# Substitutions in a nanobody against an actinomycete HotDog ACOT-type protein

The target, a HotDog ACOT-type domain-containing protein from Actinomycetes, has the following sequence, which may represent a single domain: MTDEEKRVQQAALSRVELRKAIEAEMTSQTYTSASTAPEVTHRFLAKPTDVNWGGNVHGGTAMEWIDEAATSVTMAWSGERTVAVYAGGIRFYQPVHIGDLVEVTARLVRTDARSMGVMVHLRAGNPRERHDQLPLAIHASMTYMATDLDGQPLPARPFTPTTDEDKALHAHVVRLRALRAEYEPIPLVAPQQATVKMTD

The starting binder is a 119-residue nanobody: QVQLVESGGGLVQAGGTLKLSCAASGSIFSIALTAWYRQAPGKQRELVASINPFGRTDYADSVKGRFTISKDNAENTLYLRMNSLKPEDTAVYYCKAFDFEGGDFYEYWGQGTQVTVSS

Numbering is sequential along each chain and follows no antibody scheme. All structures and binding effects described here are computed estimates, untested by experiment.

The site centers on the target's largely hydrophobic stretch V83–A87. In the starting model, binder I31 and L33 of CDR1 form backbone hydrogen bonds with target A87 and V85, much as neighboring strands do in a sheet. CDR2 reaches the target helix bearing M63 and D67, while CDR3 lies against target R114, S115, M145 and P153. Each mutant is compared with the working design, the best sequence up to that point.

## S27T

S27T, in CDR1, gives a predicted gain in affinity. The serine rests against target L188, whereas the threonine only grazes it, so the local contact does not explain the result. New contacts appear in CDR3: binder F98 meets target V85, E107 meets target P153, and the F105 backbone hydrogen-bonds to target R114. The β-branched threonine may restrict CDR1 and thereby adjust how the whole nanobody sits. This mutant becomes the working design.

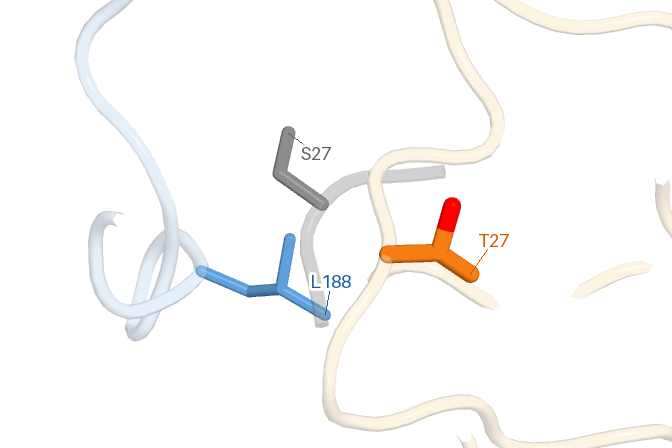
S27T beside target L188, with the earlier binder overlaid on the new pose, the old side chain gray, the new one orange and target residues blue. The close-ups each come from a single predicted structure, whose polar contacts are dashed; only those that persist from model to model count as bonds in the text.

## S30F, G102S and Y106F

Predicted binding is weaker when S30F in CDR1 is combined with G102S and Y106F in CDR3. Positions 30 and 106 have no persistent target contact before or after, but the backbone hydrogen bond from G102 to target R177 disappears. Binder I31 also loses its backbone bond to target A87, F105 leaves target V85, and E107 loses its salt bridge to target R114. Glycine may allow a loop shape that serine disfavors, although the three effects cannot be separated. None is retained.

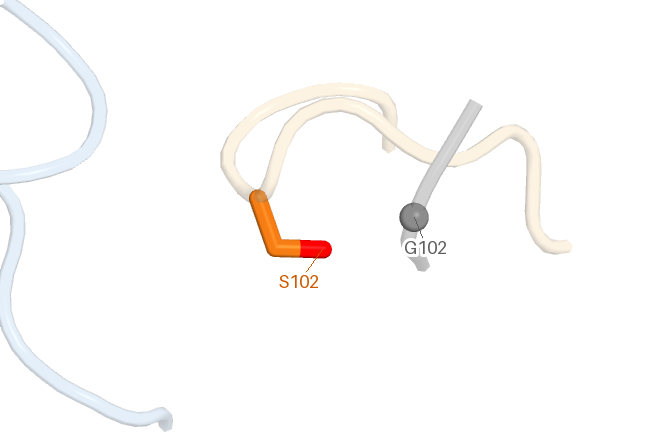
G102S, with the earlier binder overlaid on the new pose and no target residue near enough to draw.

## G103S

With G103S, in CDR3, predicted affinity increases. The glycine only brushes target D112 and R177, while the serine hydrogen-bonds to R177 through its backbone. Since the hydroxyl is not the bonding group, the benefit may come from a less flexible loop that presents its main chain to the arginine. G103S joins S27T in the working design.

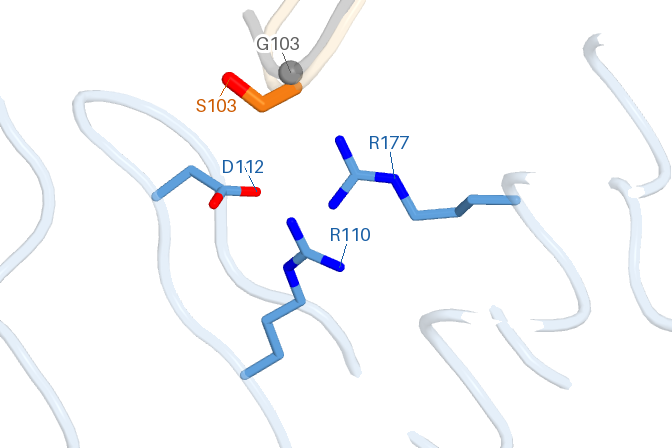
G103S with target R110, D112 and R177.

## F98L

F98L, in CDR3, causes a large predicted loss. The phenylalanine lies against target V85, M145 and P153, and the leucine mutant yields no reliable binding geometry. Leucine is also hydrophobic, but it probably lacks the breadth to span this patch as a flat ring does. F98 is kept.

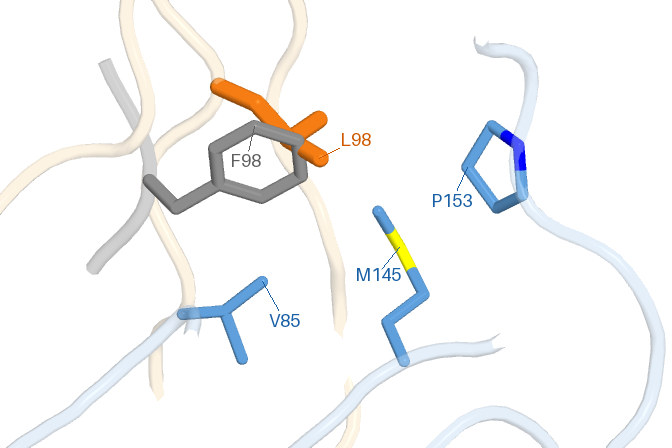
F98L with target V85, M145 and P153.

## R56N

Predicted binding is much weaker with R56N in CDR2. The arginine forms a salt bridge with target D67, and without it the model cannot place the nanobody with confidence. Asparagine is shorter and neutral, so it plausibly offers neither the reach nor the charge that this acidic helix face favors. The working design retains R56.

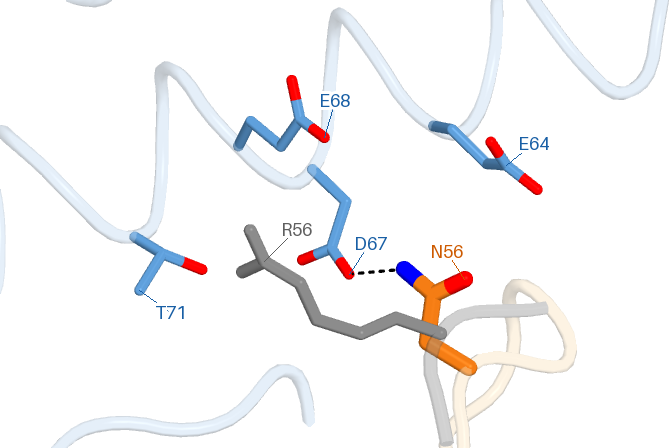
R56N with target E64, D67, E68 and T71.

## N52L

N52L, also in CDR2, sharply decreases predicted affinity. The asparagine hydrogen-bonds to target D67 and sits against target A84, whereas the mutant has no dependable pose. Leucine is of similar size but has no side-chain donor, and it may shield the carboxylate from water without giving it a partner. The substitution is discarded.

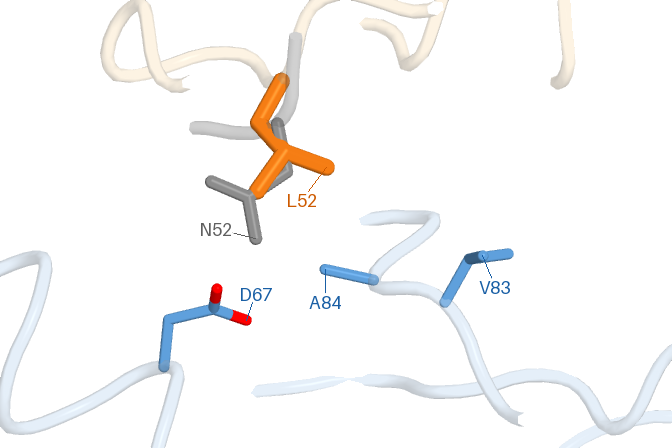
N52L with target D67, V83 and A84.

## T27S, D104E and E107I

Reverting CDR1 with T27S while introducing D104E and E107I in CDR3 produces a large predicted loss. In the working design, T27 has no lasting target contact, D104 hydrogen-bonds to the backbone of target R114, and E107 forms a salt bridge with R114 while resting on target P153. The mutant's placement is too uncertain to interpret. Disturbing both acidic partners of R114 is a possible cause, but this mutant isolates no single substitution, and it is set aside.

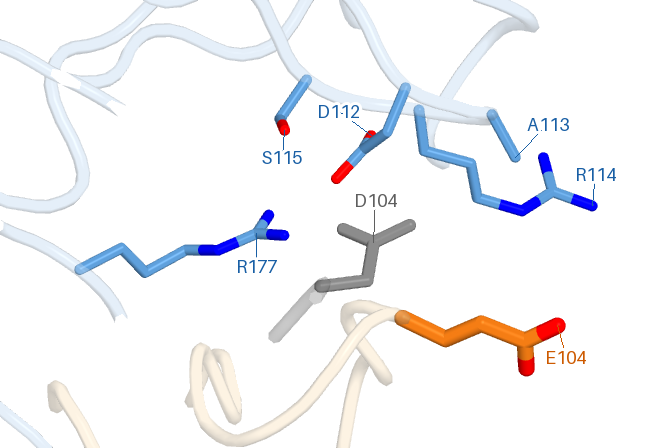
D104E with target D112, A113, R114, S115 and R177.

## Y106K

Predicted affinity decreases with Y106K in CDR3. Neither tyrosine nor lysine touches the target consistently, yet binder Y37 loses its hydrogen bond to the backbone of target D150, and binder K96 loses its bond to target Q152. The effect therefore seems indirect, perhaps through altered support of CDR3. Y106 stays.

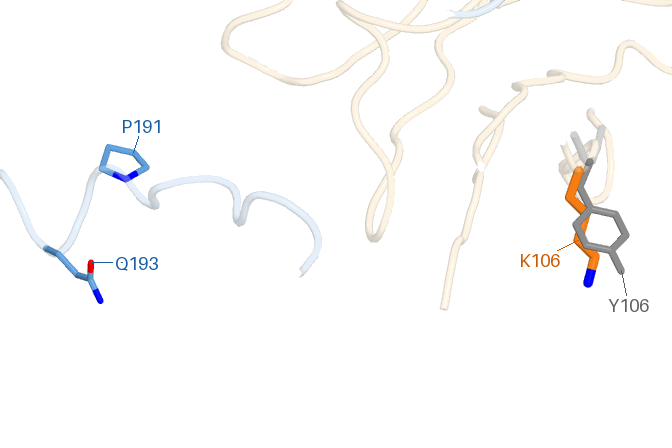
Y106K with target P191 and Q193.

## F54L, D104E and Y108W

Together, F54L in CDR2 and D104E and Y108W in CDR3 make predicted binding stronger. Leucine preserves the phenylalanine's contacts with target M63, D67 and M142 but gives up those with target A84 and A87. E104 lacks the aspartate's hydrogen bond to target R114, and position 108 has no regular target contact with either ring.

These contacts do not explain the improvement. A smaller, more adaptable side chain may suit the space between the target methionines, but no substitution can be credited individually. All three enter the working design.

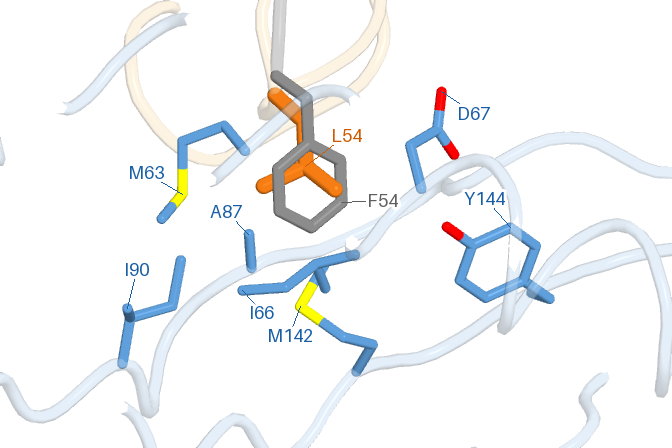
F54L with target M63, I66, D67, A87, I90, M142 and Y144.

## E107I

E107I alone brings a large predicted loss. The glutamate pairs with target R114 and lies on target P153, and the isoleucine mutant cannot be positioned reliably. A hydrocarbon side chain could still cover the proline but cannot balance the arginine's charge, which suggests that the salt bridge matters. E107 is kept.

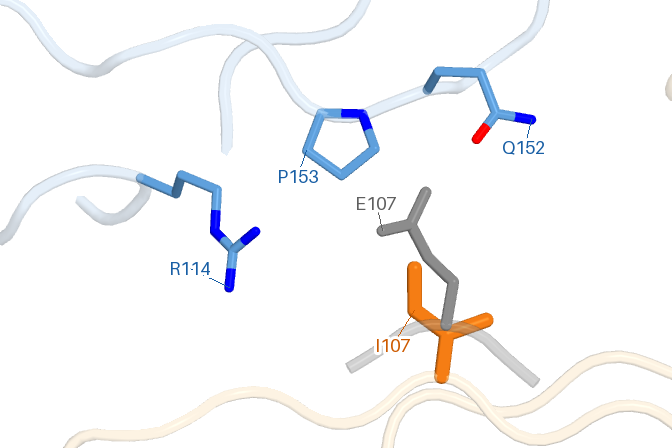
E107I with target R114, Q152 and P153.

## F100Y

For F100Y, in CDR3, predicted binding is far weaker. The phenylalanine sits against target V85 and Y86, while the tyrosine mutant gives no trustworthy pose. The added hydroxyl needs both room and a polar partner, and the existing arrangement may not provide them. The working design is unchanged.

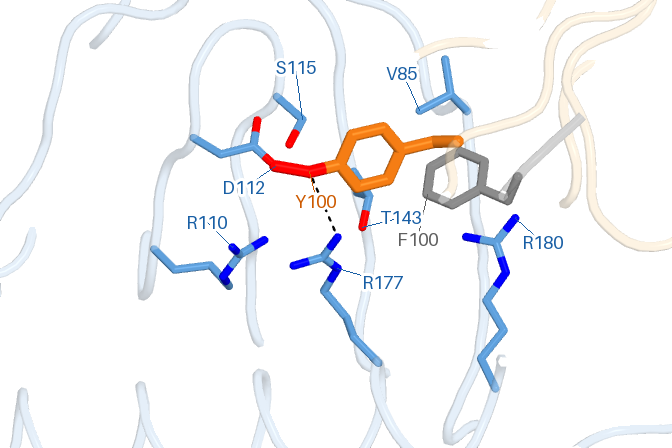
F100Y with target V85, R110, D112, S115, T143, R177 and R180.

## T27S, F100Y and E107I

The combination of T27S, F100Y and E107I decreases predicted affinity, though less severely than either CDR3 substitution alone. The nanobody shifts, and position 27 remains without a stable contact. Y100 keeps target V85 and Y86, adds T143 and M145, and hydrogen-bonds to target R180 and, through its backbone, S115. I107 lies against target Q152 and P153, with no salt bridge.

Binder F29 gains contacts with target R180 and A181, but I31 loses target Y86 and its backbone bond to A87, and L33 leaves target V83. The new contacts apparently do not compensate for the disrupted strand pairing and lost charge pair. The mutant is not adopted.

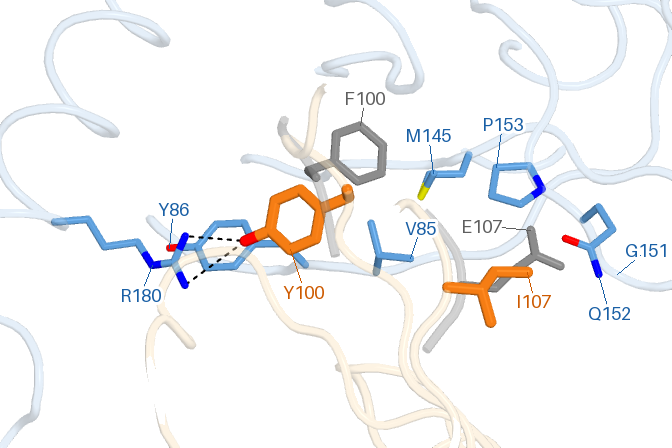
F100Y and E107I with target V85, Y86, M145, G151, Q152, P153 and R180, the earlier binder overlaid on the new pose.

## D99R

D99R, in CDR3, leads to a large predicted loss. The aspartate has no sustained target contact and the mutant's pose is unresolved, so the contacts offer no explanation. Reversing the charge might disturb the loop between F98 and F100 or repel the target's arginines. D99 is retained.

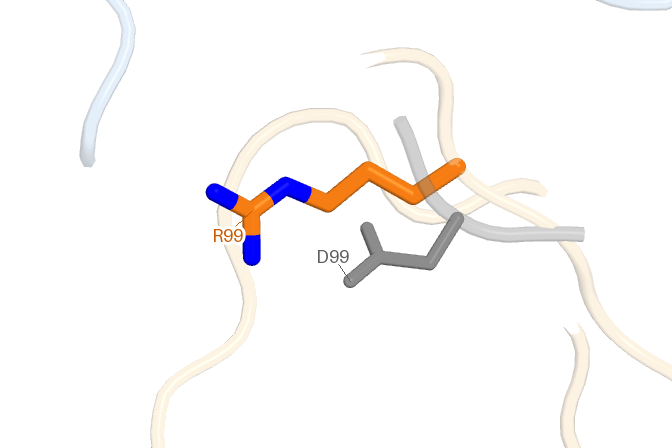
D99R, with the mutant overlaid on the earlier design's pose and no target residue near enough to draw.

## T27S

On its own, T27S makes predicted binding weaker. Neither residue holds a target contact here, yet the pose moves. Binder F29, A32 and L54 gain contacts with target A181, V85 and A87, respectively, while I31 loses target Y86 and A87 and L33 loses target V83. This agrees with the earlier S27T result and suggests that threonine helps position CDR1 along the target strand. T27 remains.

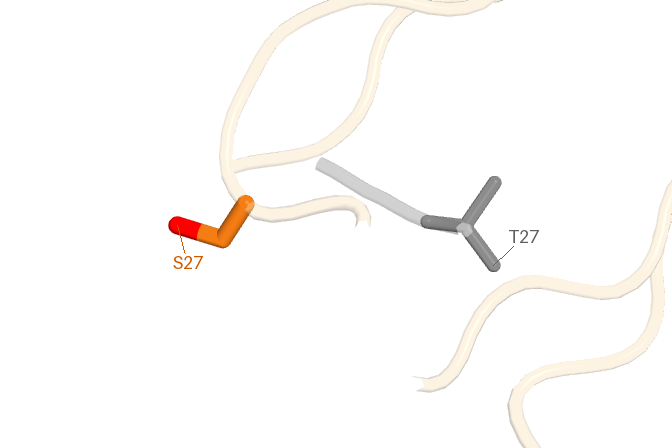
T27S, with the earlier binder overlaid on the new pose and no target residue near enough to draw.

## I28P, F100Y and E107I

Predicted affinity decreases greatly when I28P in CDR1 accompanies F100Y and E107I. Proline forfeits the isoleucine's contact with target P187. In the shifted pose, Y100 again adds target T143, M145 and a hydrogen bond to R180, and I107 trades the salt bridge for contact with target Q152.

Binder F29, L54 and K96 find new partners, but I31 and L33 suffer the same losses as with T27S. Proline may distort CDR1, although its share is uncertain because each accompanying substitution is unfavorable alone. None is carried forward.

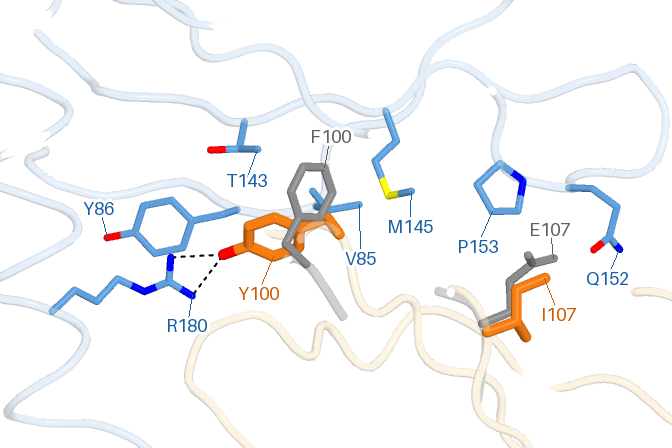
F100Y and E107I with target V85, Y86, T143, M145, Q152, P153 and R180, the earlier binder overlaid on the new pose.

## F98L in the updated background

Applied to the design that now carries L54, E104 and W108, F98L again gives a large predicted loss. This time a shifted pose is available, in which leucine touches target M145 but no longer V85 or P153. Binder L54 gains target A87, while I31 loses target Y86, and I31 and L33 lose their backbone bonds to target A87 and V85. The ring thus appears to help hold the neighboring strand pairing in place, and F98 is kept.

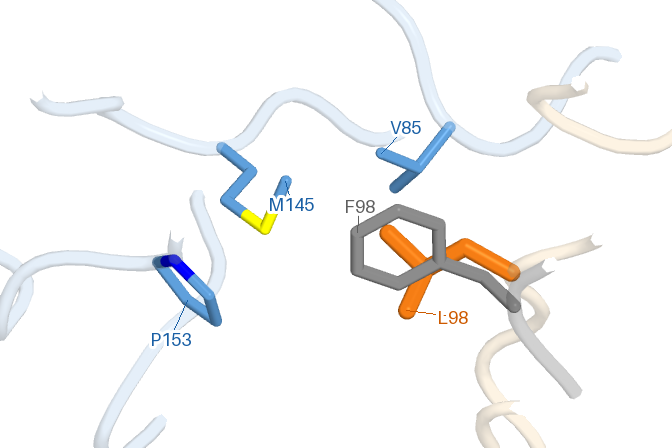
F98L with target V85, M145 and P153.

## The resulting design

The best design overall carries S27T, F54L, G103S, D104E and Y108W: QVQLVESGGGLVQAGGTLKLSCAASGTIFSIALTAWYRQAPGKQRELVASINPLGRTDYADSVKGRFTISKDNAENTLYLRMNSLKPEDTAVYYCKAFDFEGSEFYEWWGQGTQVTVSS

Its predicted binding is much stronger than that of the starting nanobody, although confidence in the modeled interface is only moderate.

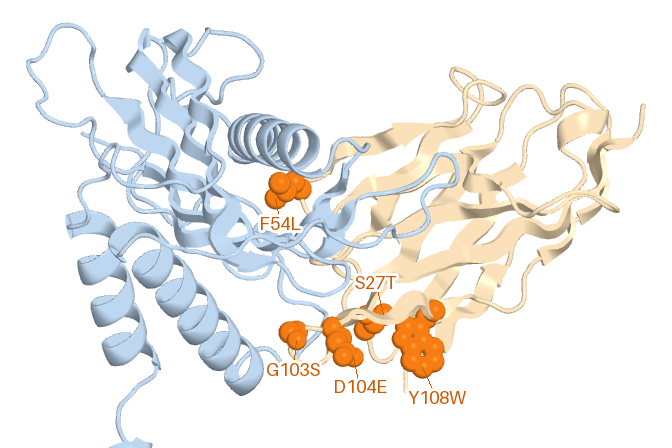
The final complex, with the target pale blue, the binder pale orange and side chains that differ from the start shown as orange spheres.

## What the target asks of a binder

The predictions favor a binder that keeps I31 and L33 paired by their backbones with target A87 and V85, with hydrophobic side chains covering target Y86, V83 and V85. Every mutant described with a shifted pose loses part of this arrangement and has lower predicted affinity, despite gaining other contacts. Beside it, phenylalanine is preferred at binder position 98, across target V85, M145 and P153, and at position 100, against target V85 and Y86. Binder F105, never substituted, covers the same patch.

Around this core, the models favor complementary polar groups: the hydrogen-bond donor N52 and the positive R56 for target D67, and the negative E107 for target R114. Leucine at binder position 54 is compatible with target M63 and M142, though it is evaluated only alongside E104 and W108. Threonine at 27 and serine at 103 appear to help through loop shape.

The changes to avoid, on these predictions, are shrinking F98 to leucine, adding a hydroxyl to F100, and removing the polar partners of target D67 or R114 at positions 52, 56 and 107. Positive charges at binder positions 99 and 106 are also disfavored, so a residue without a target contact cannot be assumed free to vary.